The target is a bacterial exonuclease domain-containing protein.

Target sequence: MARLFLDIETSGLDPIKHSILSLGIVVSFDGFENYHSFYEEIRYDELLITPEAIEINGIEFKSQKNRIPLEKASEDAFHFVKRYFSETDKPLAIGVNVGEFDLQFINKYMPKLAYILNRRSVNLNSLLYLLADLQSRDFTGLKQELSEKASSEVDQLNLGLKKHNALYDALFNLSLYSLIKENLKSNV

Starting minibinder: MKLIEDMTPEEQRDGFENRGFEDADGIVSFKRPLSWFNDDPATQEAKLRARAYPEVAERFLALLRK

Computed backbone of the complex, before any changes:
């Protein structure tokens, strides 16, 4: 069964004030054995941006060759998702706080993509909280451990990507989801 | 510098479009053209100081100087 993983990078935390800078989507049929990826950067003439967003994304802004208009990115993302899901499938996006954060921006700025996605989502933090409770472990410690493993798995793909790149973080979500599933199977 | 939540609508618009602003969570925002990200550090600083509130400019400069 196919699963959809998603991450965005933004110019700040408020979808009313700030903008989507880039979008990463991963559709996986079998972990890293069978997946497809999508990554696009969005062009703006000017941005309302925070210092923190510059620190995280500043290097990425200097390489602006591949940035495209917002409407085109929404259309491209819709067509990518449609390759693997019908318009009635409405896959849930999987990621860290993806419903509370990423989907708020997507619902406002990328209506074509929002249309093909479920309005609901899978929050990896909620799954980690449950797993920590089942294992009688500290949530922060468990999250750190599994996040380090997930980052290591994504790094081993040798894609030349870094943390806080939206595609890297979407692949990280795939890895983290798989690690959580493996741990939950061990506790049944 | 007055928080964006405490500004009149006209002050908020000027903060959003020109001078930058700080919100109640202490987060600063400032509007930049994409070309600014490719300017050298001295030019980036000069353009920040020319337009932003001093407090906004210093928050951005602290990050650029890292």
């Amino acid at each position: 069964m196919a699963r959809l993983f998603l991450d965005i990078e933004t110019s700040g935390l408020d979808p009313i004030k700030h903008s989507i800078l880039s979008l990463g989507i991963v559709v996986s049929f079998d972990g890293f054995e069978n997946y497809h990826s999508f990554y696009e950067e969005i062009r703006y003439d000017e941005l309302l941006i925070t210092p923190e967003a510059i620190e995280i994304n500043g290097i990425e802004f200097k390489s602006q060759k591949n940035r495209i208009p917002l409407e085109k990115a929404s259309e491209d993302a819709f067509h990518f998702v449609k390759r693997y899901f019908s318009e009635t499938d409405k896959p849930l996006a999987i990621g860290v706080n993806v419903g509370e954060f990423d989907l708020q921006f997507i619902n406002k700025y990328m209506p074509k993509l929002a249309y093909i996605l479920n309005r609901r989502s899978v929050n990896l933090n909620s799954l980690l909280y449950l797993l920590a409770d089942l294992q009688s472990r500290d949530f922060t410690g468990l999250k750190q451990e599994l996040s380090e493993k997930a980052s290591s798995e994504v790094d081993q793909l040798n894609l030349g990507l870094k943390k806080h790149n939206a595609l890297y973080d979407a692949l990280f979500n795939l890895s983290l989801y798989s690690l959580i599933k493996e741990n939950l199977k061990s506790n049944v | 510098m007055k928080l964006i939540e405490d500004m009149t609508p006209e002050e908020q618009r000027d903060g959003f479009e020109n001078r930058g602003f700080e919100d109640a969570d202490g987060i600063v925002s400032f509007k930049r053209p994409l070309s600014w990200f490719n300017d050298d550090p001295a030019t980036q600083e000069a353009k920040l100081r020319a337009r932003a509130y001093p407090e906004v400019a210093e928050r951005f400069l602290a990050l650029l100087r890292k």

Every structure and outcome described here is a computational prediction, and none has been checked by experiment.

Lys31Tyr makes a far poorer predicted binder than the starting design. Lys31 sits on the binder's second strand and rests against the target's Glu46, and with tyrosine there the complex can no longer be modelled reliably. A flexible, positively charged side chain probably suits this acidic neighbour better than a neutral ring does.

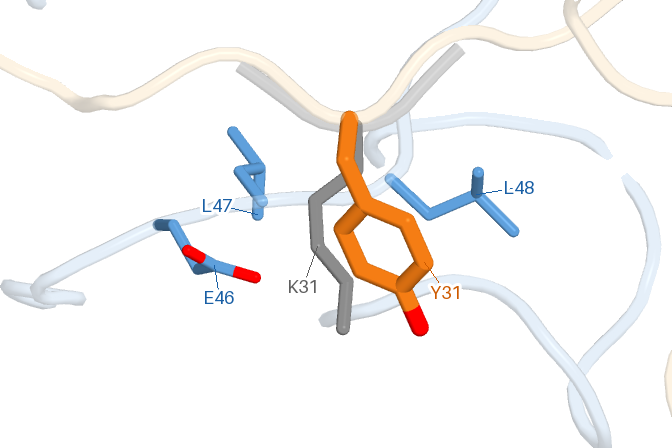
Lys31Tyr beside target Glu46, Leu47 and Leu48, with the old side chain in gray, the new one in orange and the target's residues in blue. Dashes in these pictures mark polar contacts in a single prediction; the text counts only contacts that most of the models share.

The Val28Glu mutant is also a much poorer predicted binder. Val28, on the same strand, only grazes target Ile49, Thr50 and Pro51, yet glutamate leaves the binder without a clear placement. Such light contacts hardly explain the loss, though a charge may be unwelcome beside this largely nonpolar stretch.

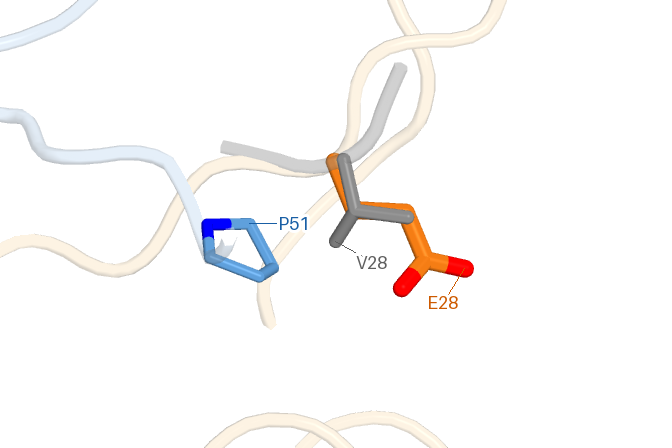
Val28Glu next to the target's Pro51.

With Leu34Arg, the design is a far poorer predicted binder. Leu34, in the second helix, lies against target Leu47 and Gln64 and forms a backbone hydrogen bond with target Asp45. No dependable complex emerges for arginine, whose long, charged side chain presumably fits badly where a hydrophobic one was.

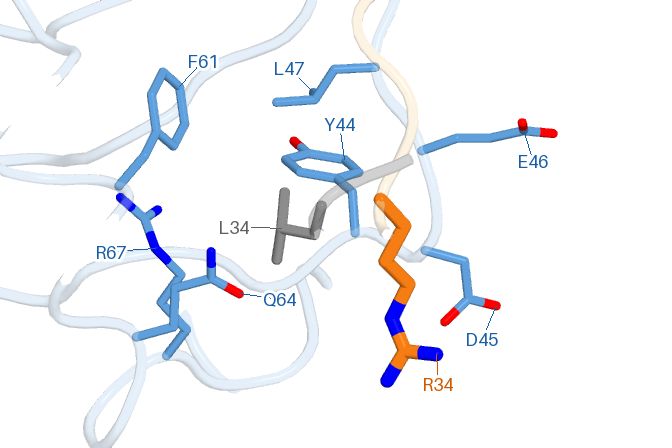
Leu34Arg laid onto the earlier design's pose, among target Asp45, Leu47, Phe61 and Gln64.

Ser29Lys+Phe60Tyr gives a much poorer predicted binder, with no settled position on the target. Ser29 on the second strand hydrogen bonds to target His18 and touches Leu48, while Phe60 in the fourth helix covers target Ile49, Thr50, Pro51 and Ile54. Lysine may be too long for the first site, or tyrosine's hydroxyl too polar for the second, but the two effects cannot be separated.

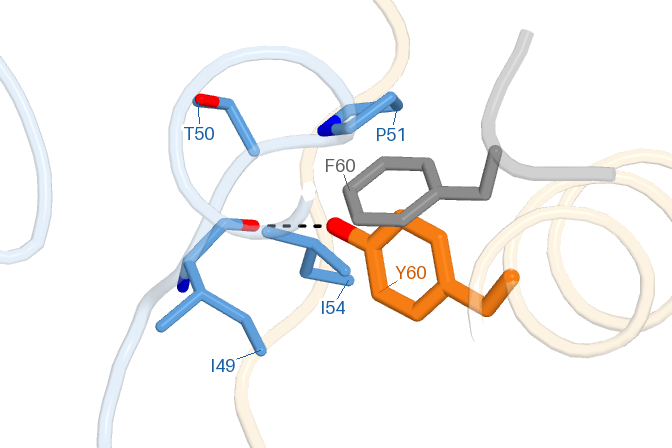
Phe60Tyr with target Ile49, Thr50, Pro51 and Ile54.

A far poorer predicted binder also comes from Lys31Phe+Asn38Glu. Again a ring replaces the lysine beside target Glu46, and the docking becomes uncertain. Asn38, in the second helix, only brushes target Phe61, Lys62 and Gln64. Judging by Lys31Tyr, the substitution at 31 could be enough, although the new glutamate may contribute.

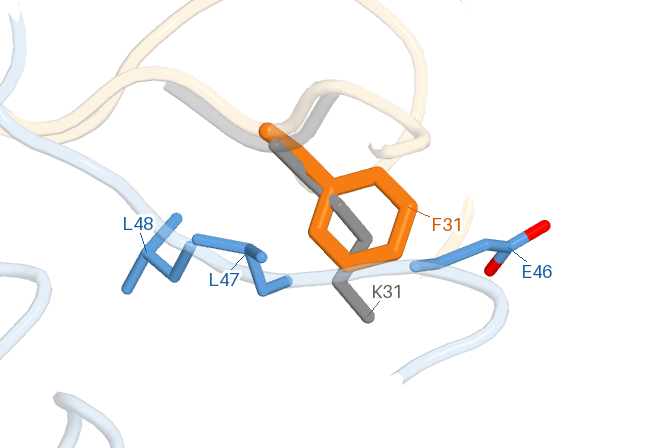
Lys31Phe alongside target Glu46, Leu47 and Leu48.

Phe16Gly is a much poorer predicted binder. Phe16 reaches from the first helix to the target's Leu48, and without it no trustworthy arrangement is found. Glycine removes the whole side chain and tends to loosen helices, and either could matter here.

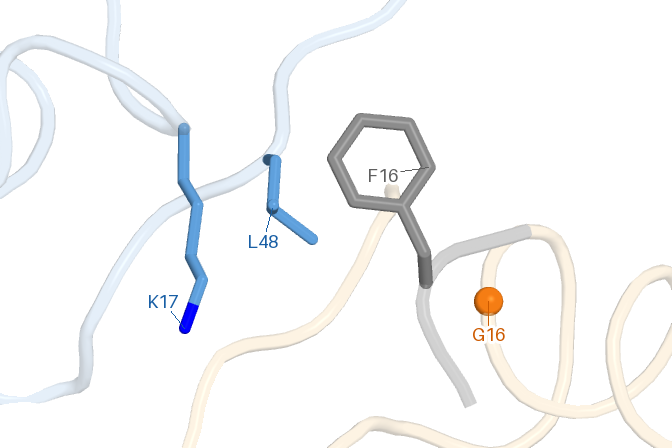
Phe16Gly near target Lys17 and Leu48.

Phe21Leu likewise yields a far poorer predicted binder. The ring of Phe21, on the first strand, lies against target Lys17 and Leu48. Leucine is hydrophobic too, but the mutant cannot be placed with confidence, which suggests that the ring's reach or flat face is needed.

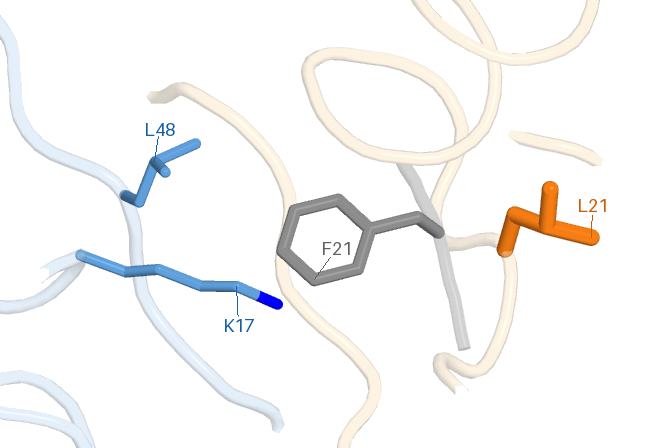
Phe21Leu beside target Lys17 and Leu48.

Phe60Val is about as good a predicted binder as the starting design, which remains the current lead. Valine gives up the ring's spread over target Ile49, Thr50, Pro51 and Ile54 and just skims Pro51. The binder also loses Leu34's backbone bond to target Asp45 and Leu63's contact with target Glu55. New contacts may compensate, as binder Phe30 meets target Ile49 and Ile54, and binder Pro33 meets target Glu46.

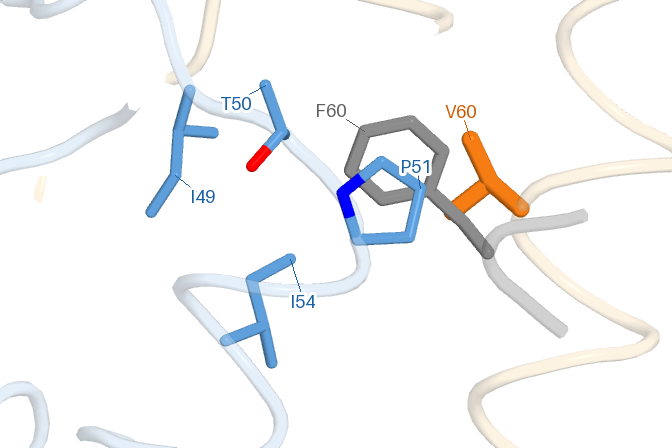
Phe60Val facing target Ile49, Thr50, Pro51 and Ile54.

Phe16Met+Leu34Ile is a far better predicted binder and becomes the current lead. Met16 leans on target Lys17, where phenylalanine touched Leu48, and binder Ile4 now reaches that lysine too. Ile34 keeps the backbone bond to target Asp45 and the contact with Leu47, and rests against Asp45 in place of Gln64. Both substitutions preserve hydrophobic bulk, unlike the earlier glycine and arginine, so a better fit in shape is plausible. Neither can be credited alone.

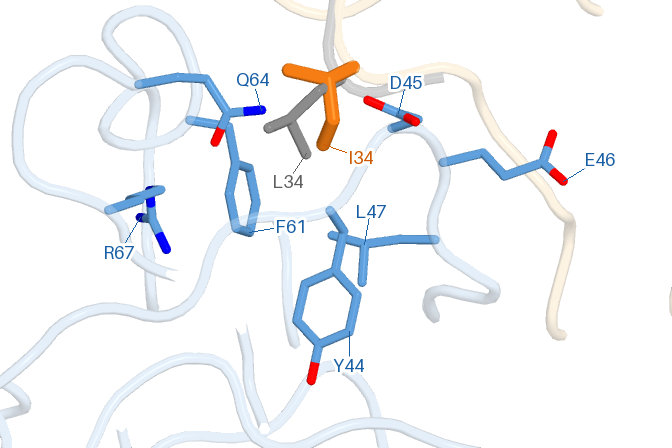
Leu34Ile among target residues including Tyr44, Asp45, Leu47, Phe61 and Gln64.

Adding Pro33Tyr to this lead produces a much poorer predicted binder, with no convincing bound arrangement. Pro33, on the second strand, has only glancing contact with target Asp45 and Glu46. Proline may hold the local backbone in shape, or tyrosine may simply be too large.

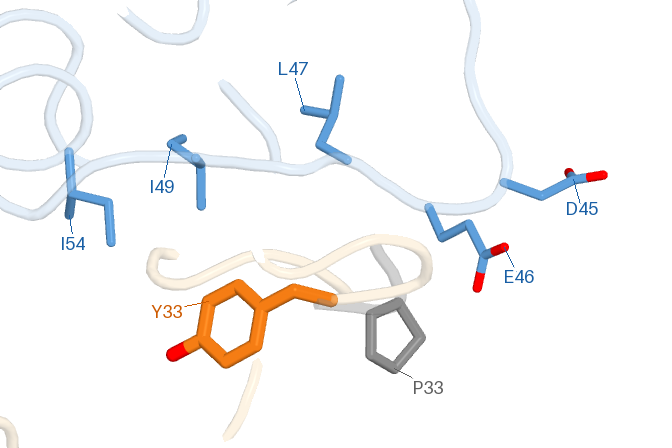
Pro33Tyr laid onto the earlier design's pose, near target Asp45, Glu46 and Leu47.

Arg32Met makes a better predicted binder and is carried forward. Both residues form the same backbone hydrogen bond from the second strand to target Leu47. Elsewhere, binder Glu17 no longer sits near the like charge of target Glu46, though Lys31's salt bridge to that glutamate and Ile4's contact with target Lys17 also go. These mixed changes leave the cause open, but an uncharged side chain may better suit the nearby target Leu47, Ile49 and Ile54.

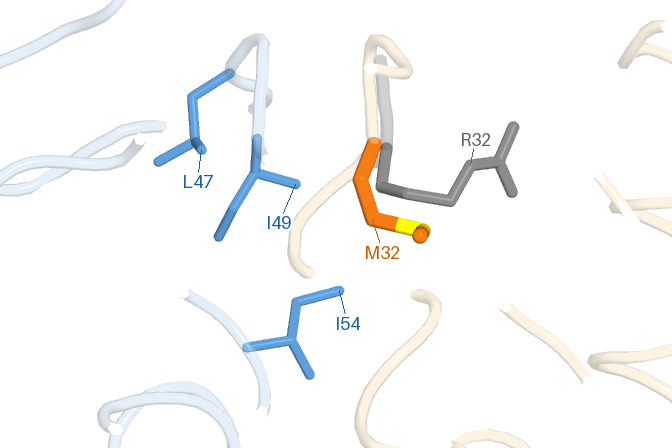
Arg32Met with target Leu47, Ile49 and Ile54.

Against the new lead, Phe21Lys+Leu63Ile is a far poorer predicted binder. Lys21 makes no lasting contact where the ring met target Lys17 and Leu48. Binder Met16 also lets go of target Lys17, although binder Glu17 picks up target Leu48. In the fourth helix, Ile63 keeps target Pro51 and Glu55 and adds Ile54. The lost ring is therefore the likelier cause, in line with Phe21Leu.

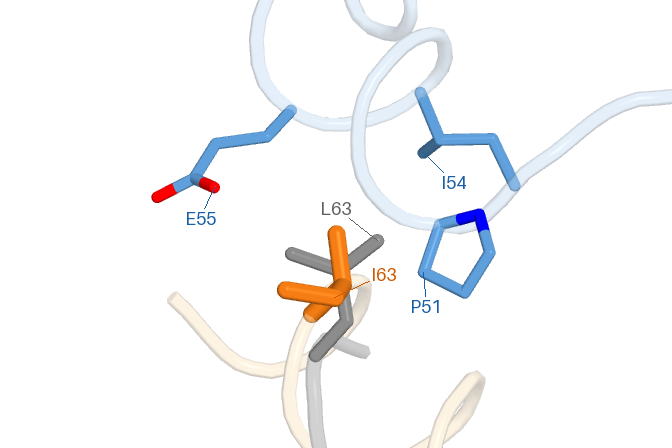
Leu63Ile against target Pro51, Ile54 and Glu55.

Phe60Val, made this time on the current lead, is a poorer predicted binder. The broad contact with target Ile49, Thr50, Pro51 and Ile54 again shrinks to a light touch on Pro51. Binder Met32 gains target Ile49 and binder Arg59 forms a salt bridge with target Glu52, apparently without making up the difference. A substitution that is neutral in one background can carry a cost in another.

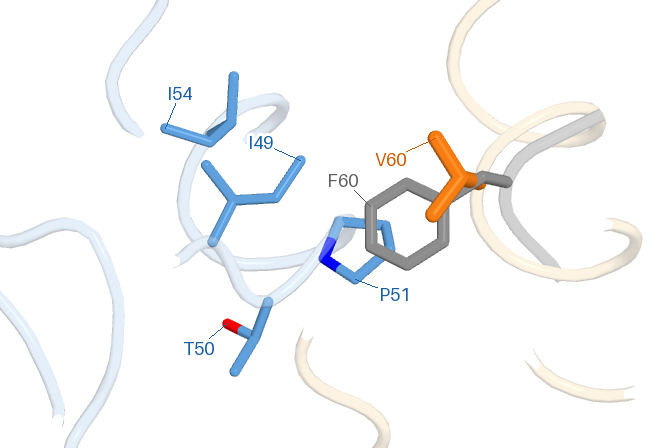
Phe60Val with target Ile49, Thr50, Pro51 and Ile54.

The double mutant Phe37Gln+Phe60Leu is a much poorer predicted binder, and its position on the target is unresolved. Phe37, in the second helix, contacts target Ile54 and Phe61, and binder Phe60 shares that isoleucine. Removing both rings probably strips too much cover from this hydrophobic patch.

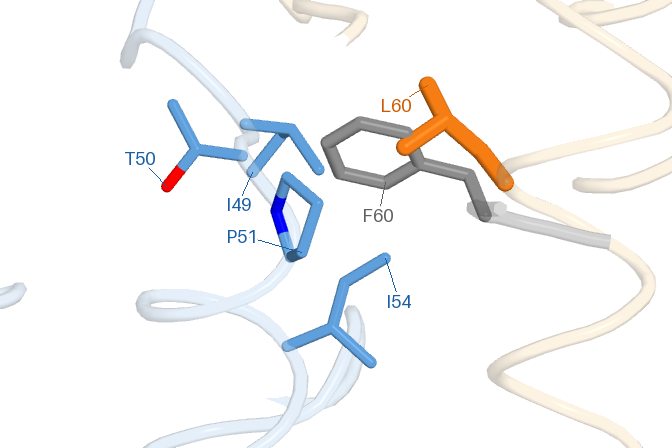
Phe60Leu beside target Ile49, Thr50, Pro51 and Ile54.

Phe37Gln alone also gives a far poorer predicted binder. Glutamine still touches target Phe61 and hydrogen bonds to its backbone, but loses Ile54. Binder Ile34 parts from target Tyr44, and binder Asn38 loses both its packing and its hydrogen bond with target Lys62. The new polar bond seems a poor exchange for the ring's hydrophobic contact.

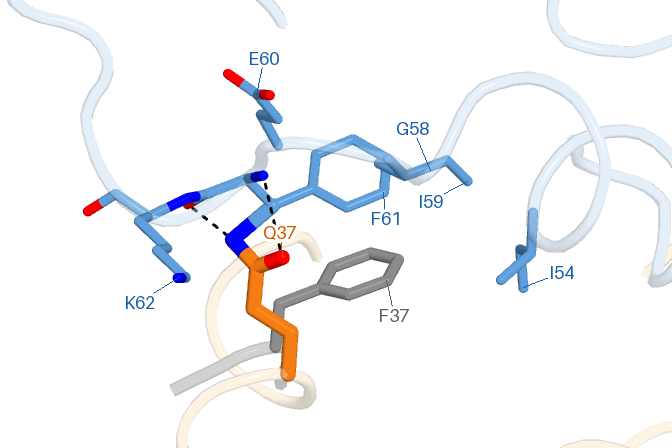
Phe37Gln near target Ile54, Gly58, Phe61 and Lys62.

With Ile27Val+Phe60Gly, the result is a much poorer predicted binder. Ile27, on the second strand, rests on target Thr50, which valine scarcely reaches, and Gly60 retains only a trace of contact with target Pro51. Binder Asn38 loses its bond to target Lys62, and binder Leu63 its contact with target Glu55. Gains elsewhere, including a salt bridge from binder Asp23 to target Lys17, appear too small to offset trimming both side chains.

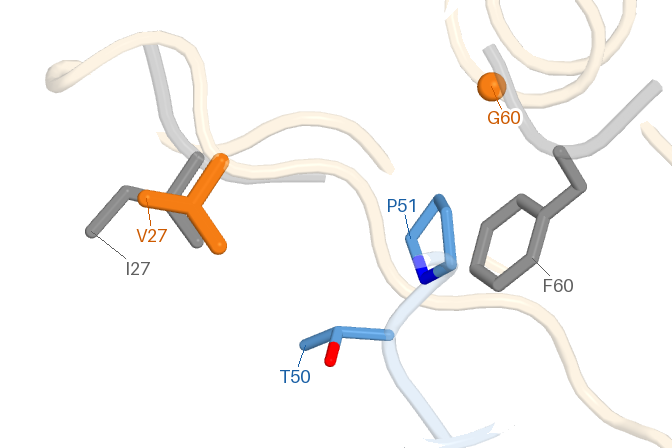
Ile27Val+Phe60Gly near target Thr50 and Pro51, with the old binder laid onto the new pose.

Leu63Val is a better predicted binder and takes over as the current lead. Valine keeps leucine's contacts with target Pro51 and Glu55 and adds Ile54. A side chain that branches close to the backbone may fit this target helix more snugly. Isoleucine makes the same added contact, though any benefit there could be masked by Phe21Lys.

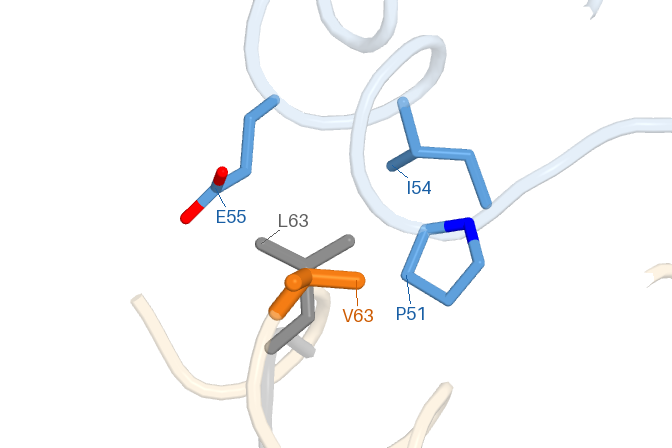
Leu63Val against target Pro51, Ile54 and Glu55.

The best design overall carries Phe16Met+Arg32Met+Leu34Ile+Leu63Val. It is a far better predicted binder than the start, and its interface is modelled with confidence.

Final sequence: MKLIEDMTPEEQRDGMENRGFEDADGIVSFKMPISWFNDDPATQEAKLRARAYPEVAERFLAVLRK

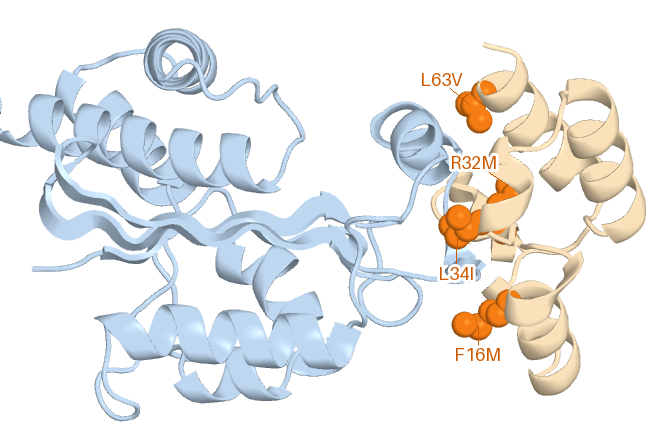
The whole final complex, with the target in pale blue, the binder in pale orange and the side chains that differ from the start as orange spheres.

For this target, the predictions favor a binder whose backbone at positions 30, 32 and 34 hydrogen bonds to target Ile49, Leu47 and Asp45, with hydrophobic side chains on either side. Along that stretch they prefer methionine to arginine at 32, and isoleucine at 34 together with methionine at 16. Binder Phe21 should stay aromatic against target Lys17 and Leu48. Around target Ile54, the favored set is phenylalanine at 37 and 60 and a compact valine at 63, with 60 more forgiving in the starting background. The best design also keeps Ile27 on target Thr50, and pairs its polar Ser29, Lys31, Asn38, Arg59 and Lys66 with target His18, Glu46, Lys62, Glu52 and Glu55, respectively.

On the binder, the predictions argue against rings at 31, tyrosine in place of Pro33, glutamate at 28, arginine at 34, glycine at 16, and smaller or polar replacements for the phenylalanines at 21, 37 and 60.